Client: The target is the bacterial crossover junction endodeoxyribonuclease RuvC.

Target sequence: MTRILGIDPGSQRTGVGIIDVDATGKCAYVHCQALNLLVDTEDFPARLGKLVFDLEEVLETWRPTVVAIESVFMDKSATSALKLGHARGAAIATVVRRGLSVSEYAPRLIKQSLVGSGAADKTQVQHMVRLLLNLGEKKLQADAADALAVALTHAHTSATAGRTGLASALLRRRR

Starting minibinder: MTLEEQQAEVNEEFNKIKRPLVQEIFDASGEEREEAIDIYLAQVRAQADANEVFRILREEEEAQ

The predicted pose of the binder on its target:
Amino acid sequence: MTRILGIDPGSQRTGVGIIDVDATGKCAYVHCQALNLLVDTEDFPARLGKLVFDLEEVLETWRPTVVAIESVFMDKSATSALKLGHARGAAIATVVRRGLSVSEYAPRLIKQSLVGSGAADKTQVQHMVRLLLNLGEKKLQADAADALAVALTHAHTSATAGRTGLASALLRRRR
Amino acid sequence: MTLEEQQAEVNEEFNKIKRPLVQEIFDASGEEREEAIDIYLAQVRAQADANEVFRILREEEEAQ
Repeated sequence: MTRILGIDPGSQRTGVGIIDVDATGKCAYVHCQALNLLVDTEDFPARLGKLVFDLEEVLETWRPTVVAIESVFMDKSATSALKLGHARGAAIATVVRRGLSVSEYAPRLIKQSLVGSGAADKTQVQHMVRLLLNLGEKKLQADAADALAVALTHAHTSATAGRTGLASALLRRRR
Repeated sequence: MTLEEQQAEVNEEFNKIKRPLVQEIFDASGEEREEAIDIYLAQVRAQADANEVFRILREEEEAQ
């Protein structure tokens, strides 16, 4: 059983999502939350401080063992990209300081992993998250659903017990 | 063709298989949906295993 924290970074709101994955690769919902960082919309350092504080509280409460975070893709204004980069850096530093490993996933890879298309609509990805985690009619903020998608992508991408045997068998076919 | 190029082709074939399975999951309910999810997860596991093979092959190339 591995507990994965997914992070969808944002300078105003940061999504967190937590799942458990078993040895067979089946995932179960644990927790999700949108961290509202708008303590003072003109005071960006205070937003970073709130992010660190809130994220530390999530880590203490849920104690994930692995962290997955969405990587930044540059298609916004330079100012917006910098603020997102600072928020993302603060989140990574908070996690790494606690000794947790971090895996990064590009937005296109998250979409490809979950629904098979990098051009997929975010609403399709969010719908798939709901169905894979059996969330029913649970109300999800978009940022929280996106963070669960990051965690699911990690679960789907990483090797688990028993899968090393298949890789070894396939390599033996080379000779 | 390079290992990177071969890996990209393999992943694209898995993604092509996933897309109709995702649609089936969206359209189904109850037991039919659970069965569709099981098939989808089997493809997810196979794709992860294929990518692990490519990782190992690249390490062998670097060791030589």

Consultant: Every structure and outcome here is a computed prediction of the interface, with no measurement behind it.

Client: How does the variant with A48D, in the binder's second helix, compare with the start?

Consultant: It comes out behind in the prediction. A48 only grazes the target's H156 and T157, whereas aspartate rests against T157 and forms a salt bridge with target R163. The cost of stripping water from a charged group may outweigh that pairing. The start remains the reference, the best design so far.

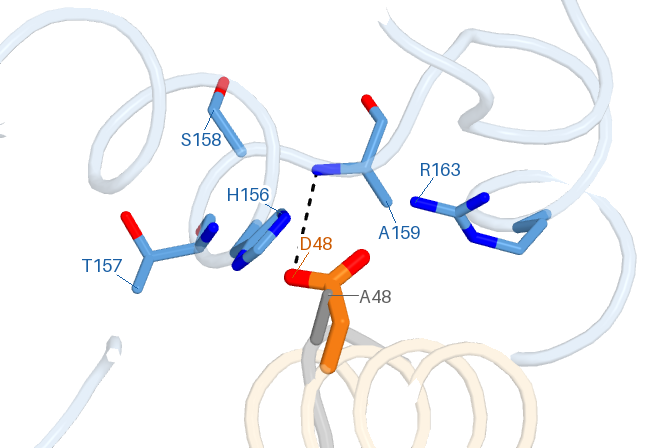
A48D near target H156, T157 and R163, with the old side chain gray, the new one orange and target residues blue. These views use one predicted model apiece and draw its polar contacts as dashes; the text goes by what most predictions agree on, which may be fewer bonds.

Client: What about V22L, in the first helix?

Consultant: The prediction puts it far behind. V22 nestles against the target's hydrophobic V115 and M128, and with leucine the binder cannot be placed reliably. Leucine is also hydrophobic but reaches further, so the site may have little spare room.

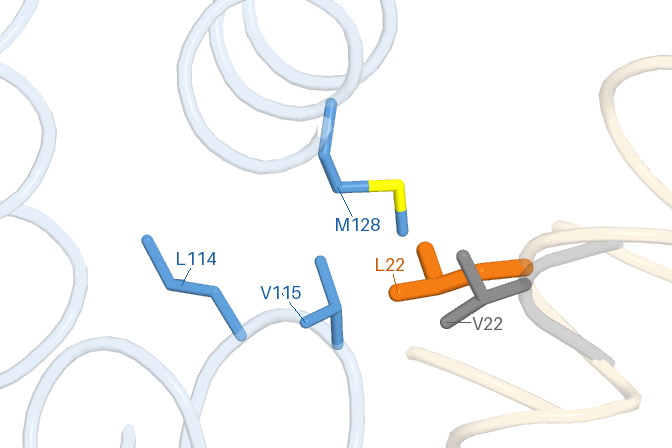
V22L laid onto the reference pose, beside target L114, V115 and M128.

Client: And N15Y, earlier in that helix?

Consultant: This variant comes out far ahead in the prediction. N15 touches only target G116, while tyrosine keeps that contact and also lies against target Q112. Glycine leaves the backbone exposed, and a broad, flat ring plausibly covers that surface better than a short amide. N15Y is carried forward into the reference.

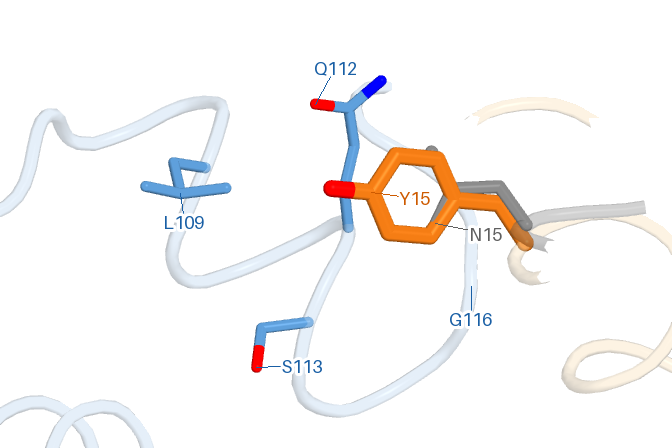
N15Y with target L109, Q112, S113 and G116.

Client: How does V44Q, in the second helix, do on that background?

Consultant: It falls behind in the prediction. V44 leans on target H156. Glutamine keeps the contact and adds hydrogen bonds to H156 and the backbone of target S113. Those bonds may not repay the cost of taking a flexible, polar side chain out of water and holding it still.

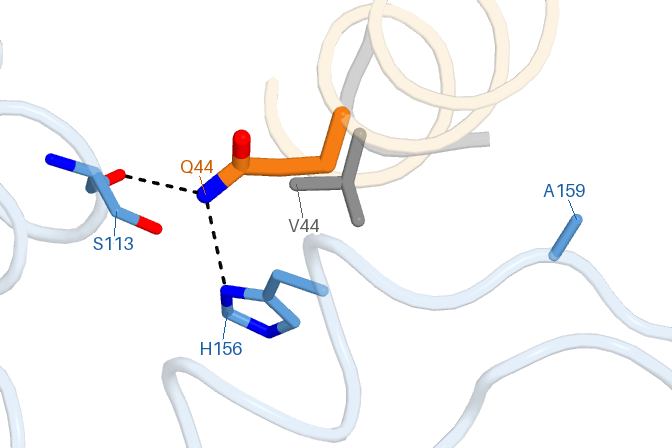
V44Q with target S113, H156 and A159.

Client: What happens with L41K, a turn away?

Consultant: It lands far behind in the prediction. L41 makes only glancing contact with target K26 and H156, yet the lysine variant has no dependable binding arrangement. Repulsion from K26 or lost hydrophobic packing could contribute, but such light contacts do not settle the cause.

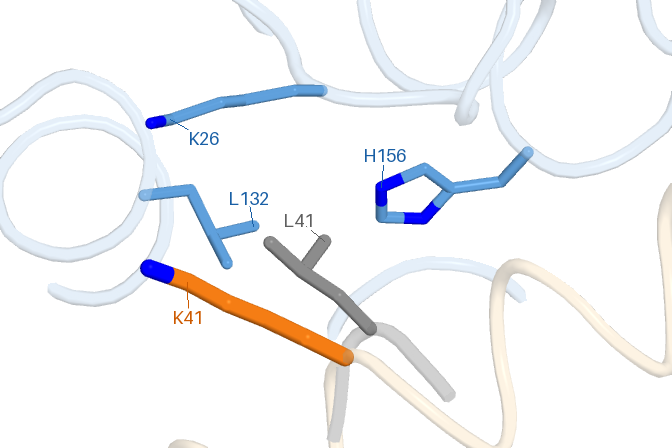
L41K near target K26, L132 and H156.

Client: Back at binder position 44, what does V44L do?

Consultant: Leucine comes out far behind in the prediction. Valine sits against target H156, but with leucine the modelled complex is too uncertain to read contacts from. Since a longer polar residue and a longer hydrophobic one both lose, valine's compact shape seems to matter.

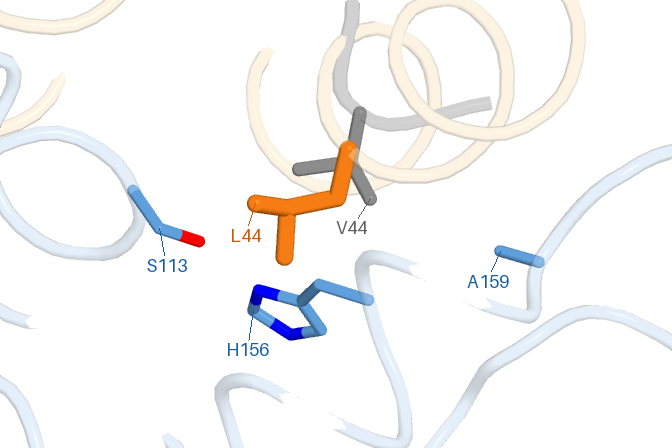
V44L overlaid on the reference pose, with target S113, H156 and A159.

Client: How about V22I?

Consultant: That substitution also ends up far behind in the prediction. Isoleucine keeps valine's branching and adds just one carbon, yet the fit against target V115 and M128 gives way to an uncertain placement. Together with leucine, it suggests a tight size limit.

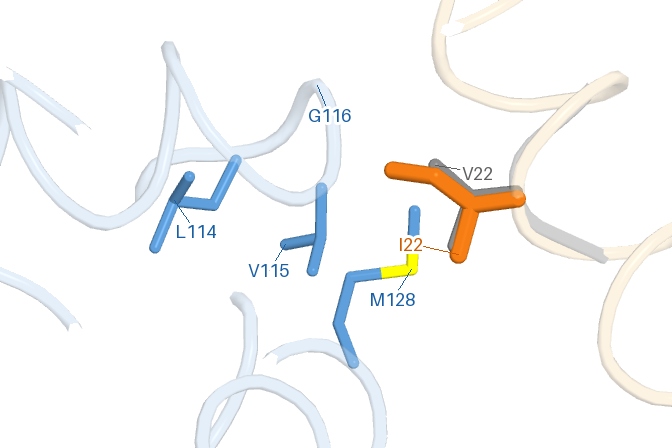
V22I laid onto the reference pose, near target V115, G116 and M128.

Client: What does Y15Q give?

Consultant: A variant far behind the reference in the prediction. Glutamine touches the same target residues as tyrosine, Q112 and G116, but the binder shifts position. Reaching those residues is apparently not enough, and the ring's breadth and rigidity may be what seats the helix.

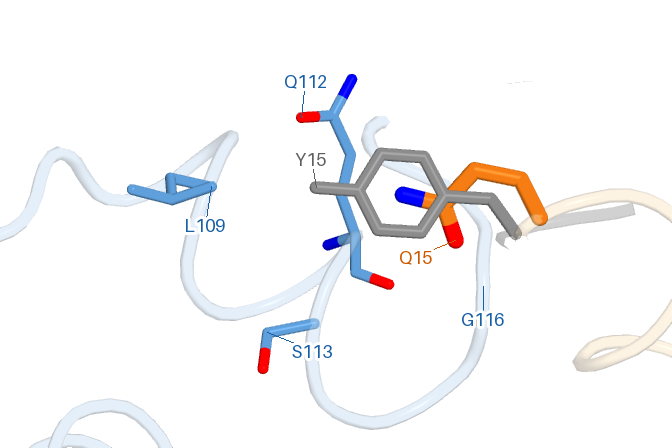
Y15Q with target L109, Q112, S113 and G116.

Client: And V22W?

Consultant: Tryptophan finishes far behind in the prediction, with no trustworthy placement of the binder. Its double ring is probably too bulky for the space valine fills beside target V115 and M128, consistent with the other enlargements here.

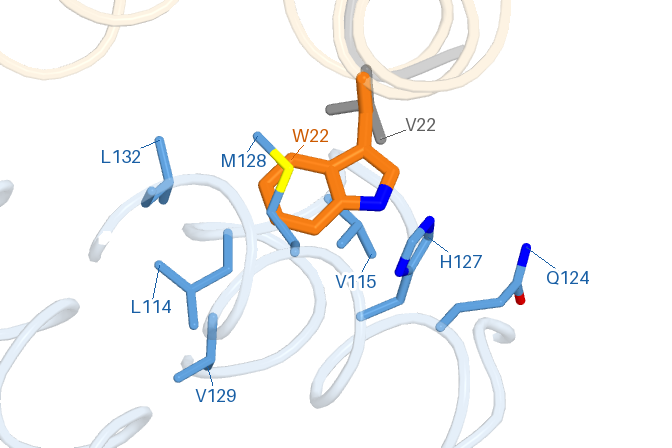
V22W superimposed on the reference pose, among target residues including V115, Q124, H127 and M128.

Client: Where does K18Y, in the first helix, stand?

Consultant: Far behind in the prediction. K18 hydrogen-bonds to the backbone of target S113 and lies against G116, while tyrosine merely brushes these and Q112. The binder's Y40 also changes partners, giving up its bond to the target's L114 backbone for bonds to the S113 backbone and H156. A stiff ring seems a poor substitute for a flexible, positively charged donor here.

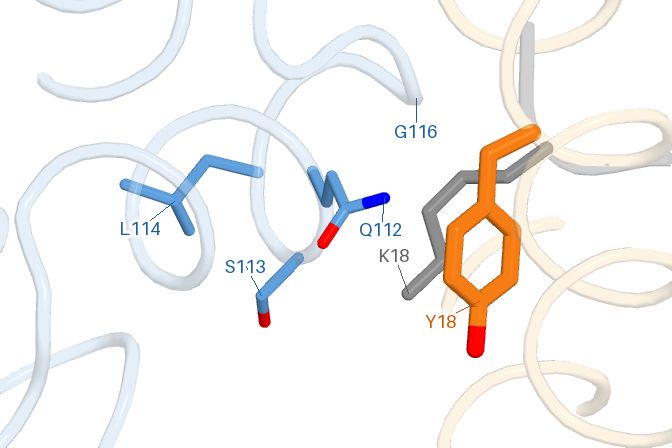
K18Y with target Q112, S113, L114 and G116.

Client: What is the result for A48S?

Consultant: Serine comes out behind in the prediction. In the current reference, A48 sits against target A159 and T160. Serine instead hydrogen-bonds to the backbone of target S158, and the binder's R45 loses its bond to the backbone of target T24. As with aspartate, a new polar contact brings no net benefit, suggesting that a plain methyl group suits this spot.

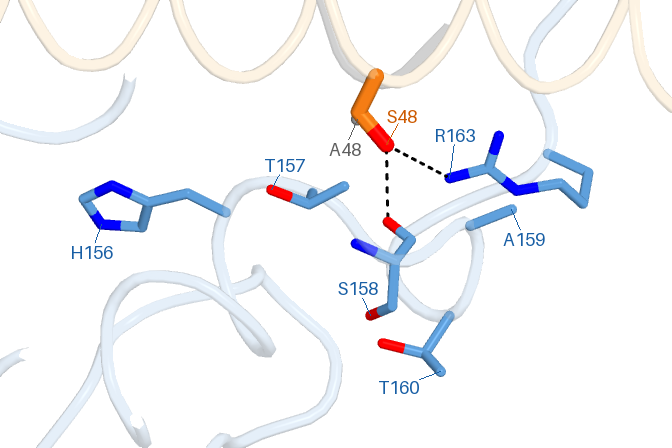
A48S near target residues including S158, A159 and T160.

Client: What about R45M, in the second helix?

Consultant: The prediction leaves it far behind. R45 lies against T24, in a target loop, and hydrogen-bonds to its backbone. Methionine is long too but cannot donate that bond, which may be why the binder has no convincing position.

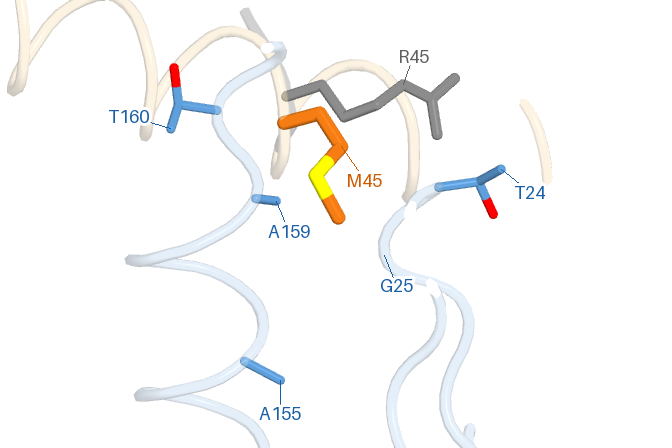
R45M laid onto the reference pose, near target T24, G25, A159 and T160.

Client: How does Y40M, in the same helix, fare?

Consultant: It drops far behind in the prediction. Y40 fits against target M128, L132 and H156 while bonding to the L114 backbone. Methionine keeps no consistent contact with the target, the binder moves, and its I25 loses touch with target L131. Tyrosine appears to be an anchor, combining a ring for the hydrophobic surface with a hydroxyl for the backbone.

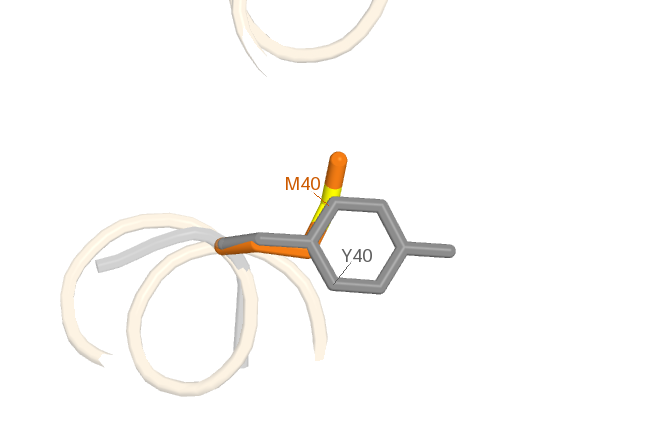
Y40M with the old binder laid onto the new pose, where no target residue is close enough to be drawn.

Client: And R45F?

Consultant: This one comes out behind in the prediction. Phenylalanine trades arginine's bond and contact with target T24 for contacts with target G25, A159 and R163, while the binder's V53 loses contact with target L171. The ring's packing may partly compensate, which would explain a smaller setback than with methionine.

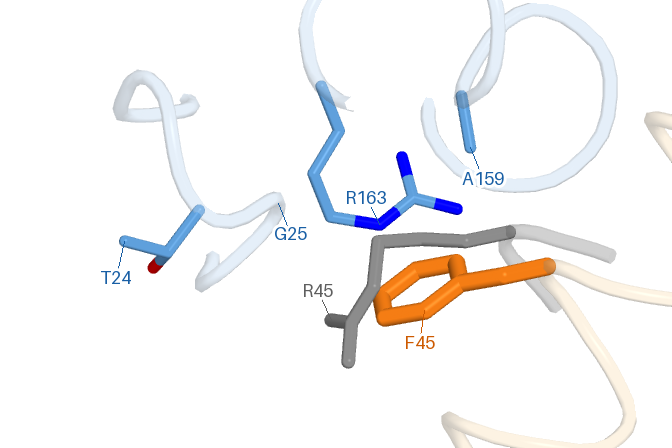
R45F with target T24, G25, A159 and R163.

Client: What does F26Y do, near the end of the first helix?

Consultant: It puts the variant behind in the prediction. Both rings lie against target H127, M128 and L131, and tyrosine adds a hydrogen bond to the backbone of target Q124. The contacts do not explain the loss, though partly burying a hydroxyl may carry a cost.

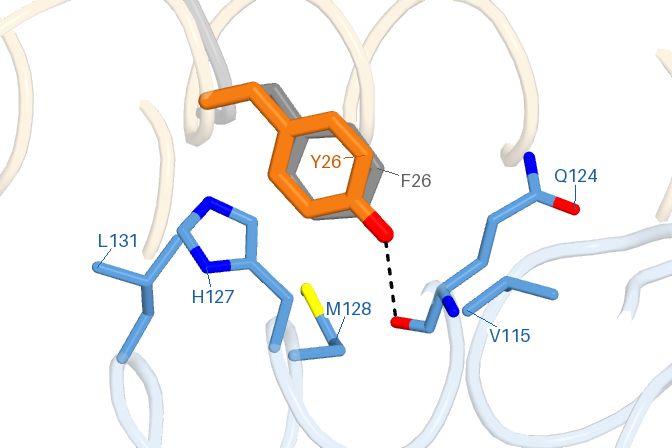
F26Y near target Q124, H127, M128 and L131.

Client: How about D49P, in the second helix?

Consultant: Proline ranks behind in the prediction. D49 hydrogen-bonds to T160 and the A161 backbone in a target loop. Proline replaces those bonds with a contact to target L166, and the binder's K18 no longer rests on target G116. Both the lost bonds and proline's tendency to distort helices could contribute.

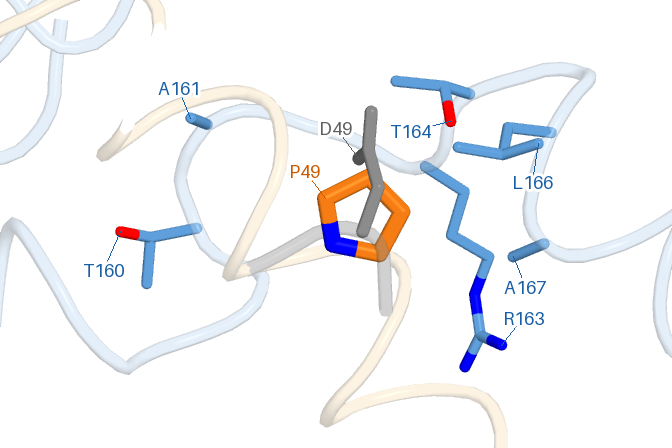
D49P near target residues including T160, A161 and L166.

Client: What happens with R45D?

Consultant: In the prediction it comes out far behind, and the binder's placement becomes unreliable. Aspartate is short and cannot donate arginine's hydrogen bond to the target's T24 backbone. All three replacements lack that donor and all lose, which points to the bond's importance.

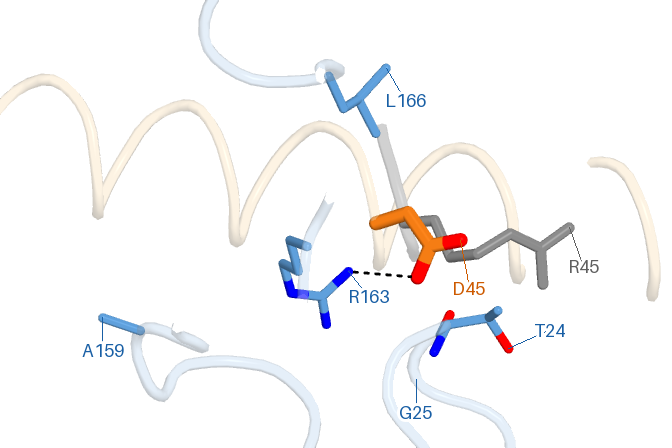
R45D overlaid on the reference pose, near target T24, G25, A159 and R163.

Client: And K18R?

Consultant: Arginine comes out ahead in the prediction, and this variant becomes the reference. It keeps lysine's bond to the target's S113 backbone and its contact with G116. The gains appear elsewhere, as new hydrogen bonds from binder E12 to target Q112 and from binder Y40 to target H156. Arginine may settle its neighbours more favorably, though its own contacts do not show how.

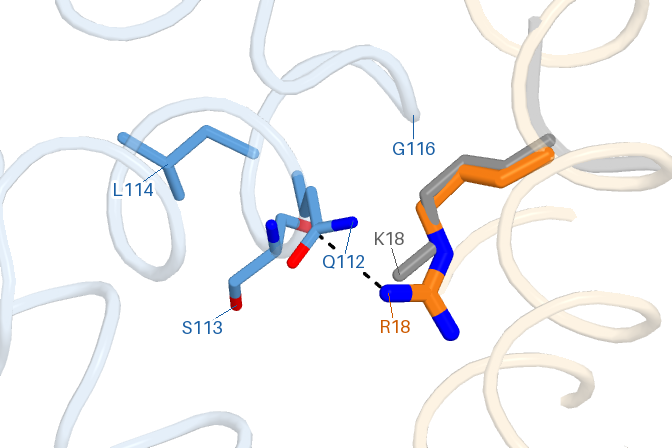
K18R with target Q112, S113, L114 and G116.

Client: Which design is best overall?

Consultant: The one carrying N15Y and K18R. It comes out far ahead of the start in the prediction, and its interface is modelled with confidence.

Final sequence: MTLEEQQAEVNEEFYKIRRPLVQEIFDASGEEREEAIDIYLAQVRAQADANEVFRILREEEEAQ

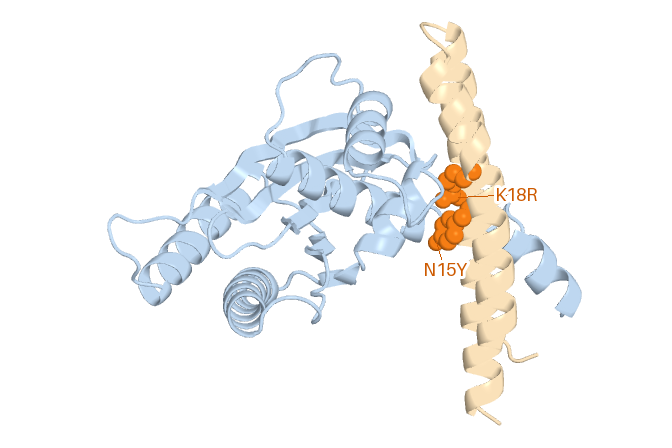
The whole final complex, with the target pale blue, the binder pale orange and the changed side chains, Y15 and R18, as orange spheres.

Client: What does this target want from a binder?

Consultant: Along the target's stretch from Q112 to G116, the predictions favor a tyrosine ring at binder position 15 and a long, positively charged donor at 18, preferably arginine. Around the target's hydrophobic V115, M128, L131 and L132, they favor a compact valine at 22, phenylalanine at 26 and tyrosine at 40, which also bonds to the target backbone.

Further along the binder's second helix, they favor leucine at 41, small nonpolar residues at 44 and 48, arginine at 45 to reach target T24, and aspartate at 49 facing target T160 and A161. The binder's I25, V53 and I56 add hydrophobic contacts, though no variant tests them.

The predictions argue against enlarging positions 22 and 44, removing the rings at 15 and 40, and losing the donors at 18 and 45. They also disfavor lysine at 41 and proline at 49. An added polar contact is no guarantee of improvement: the substitutions that make one at 26, 44 and 48 all come out behind in the prediction.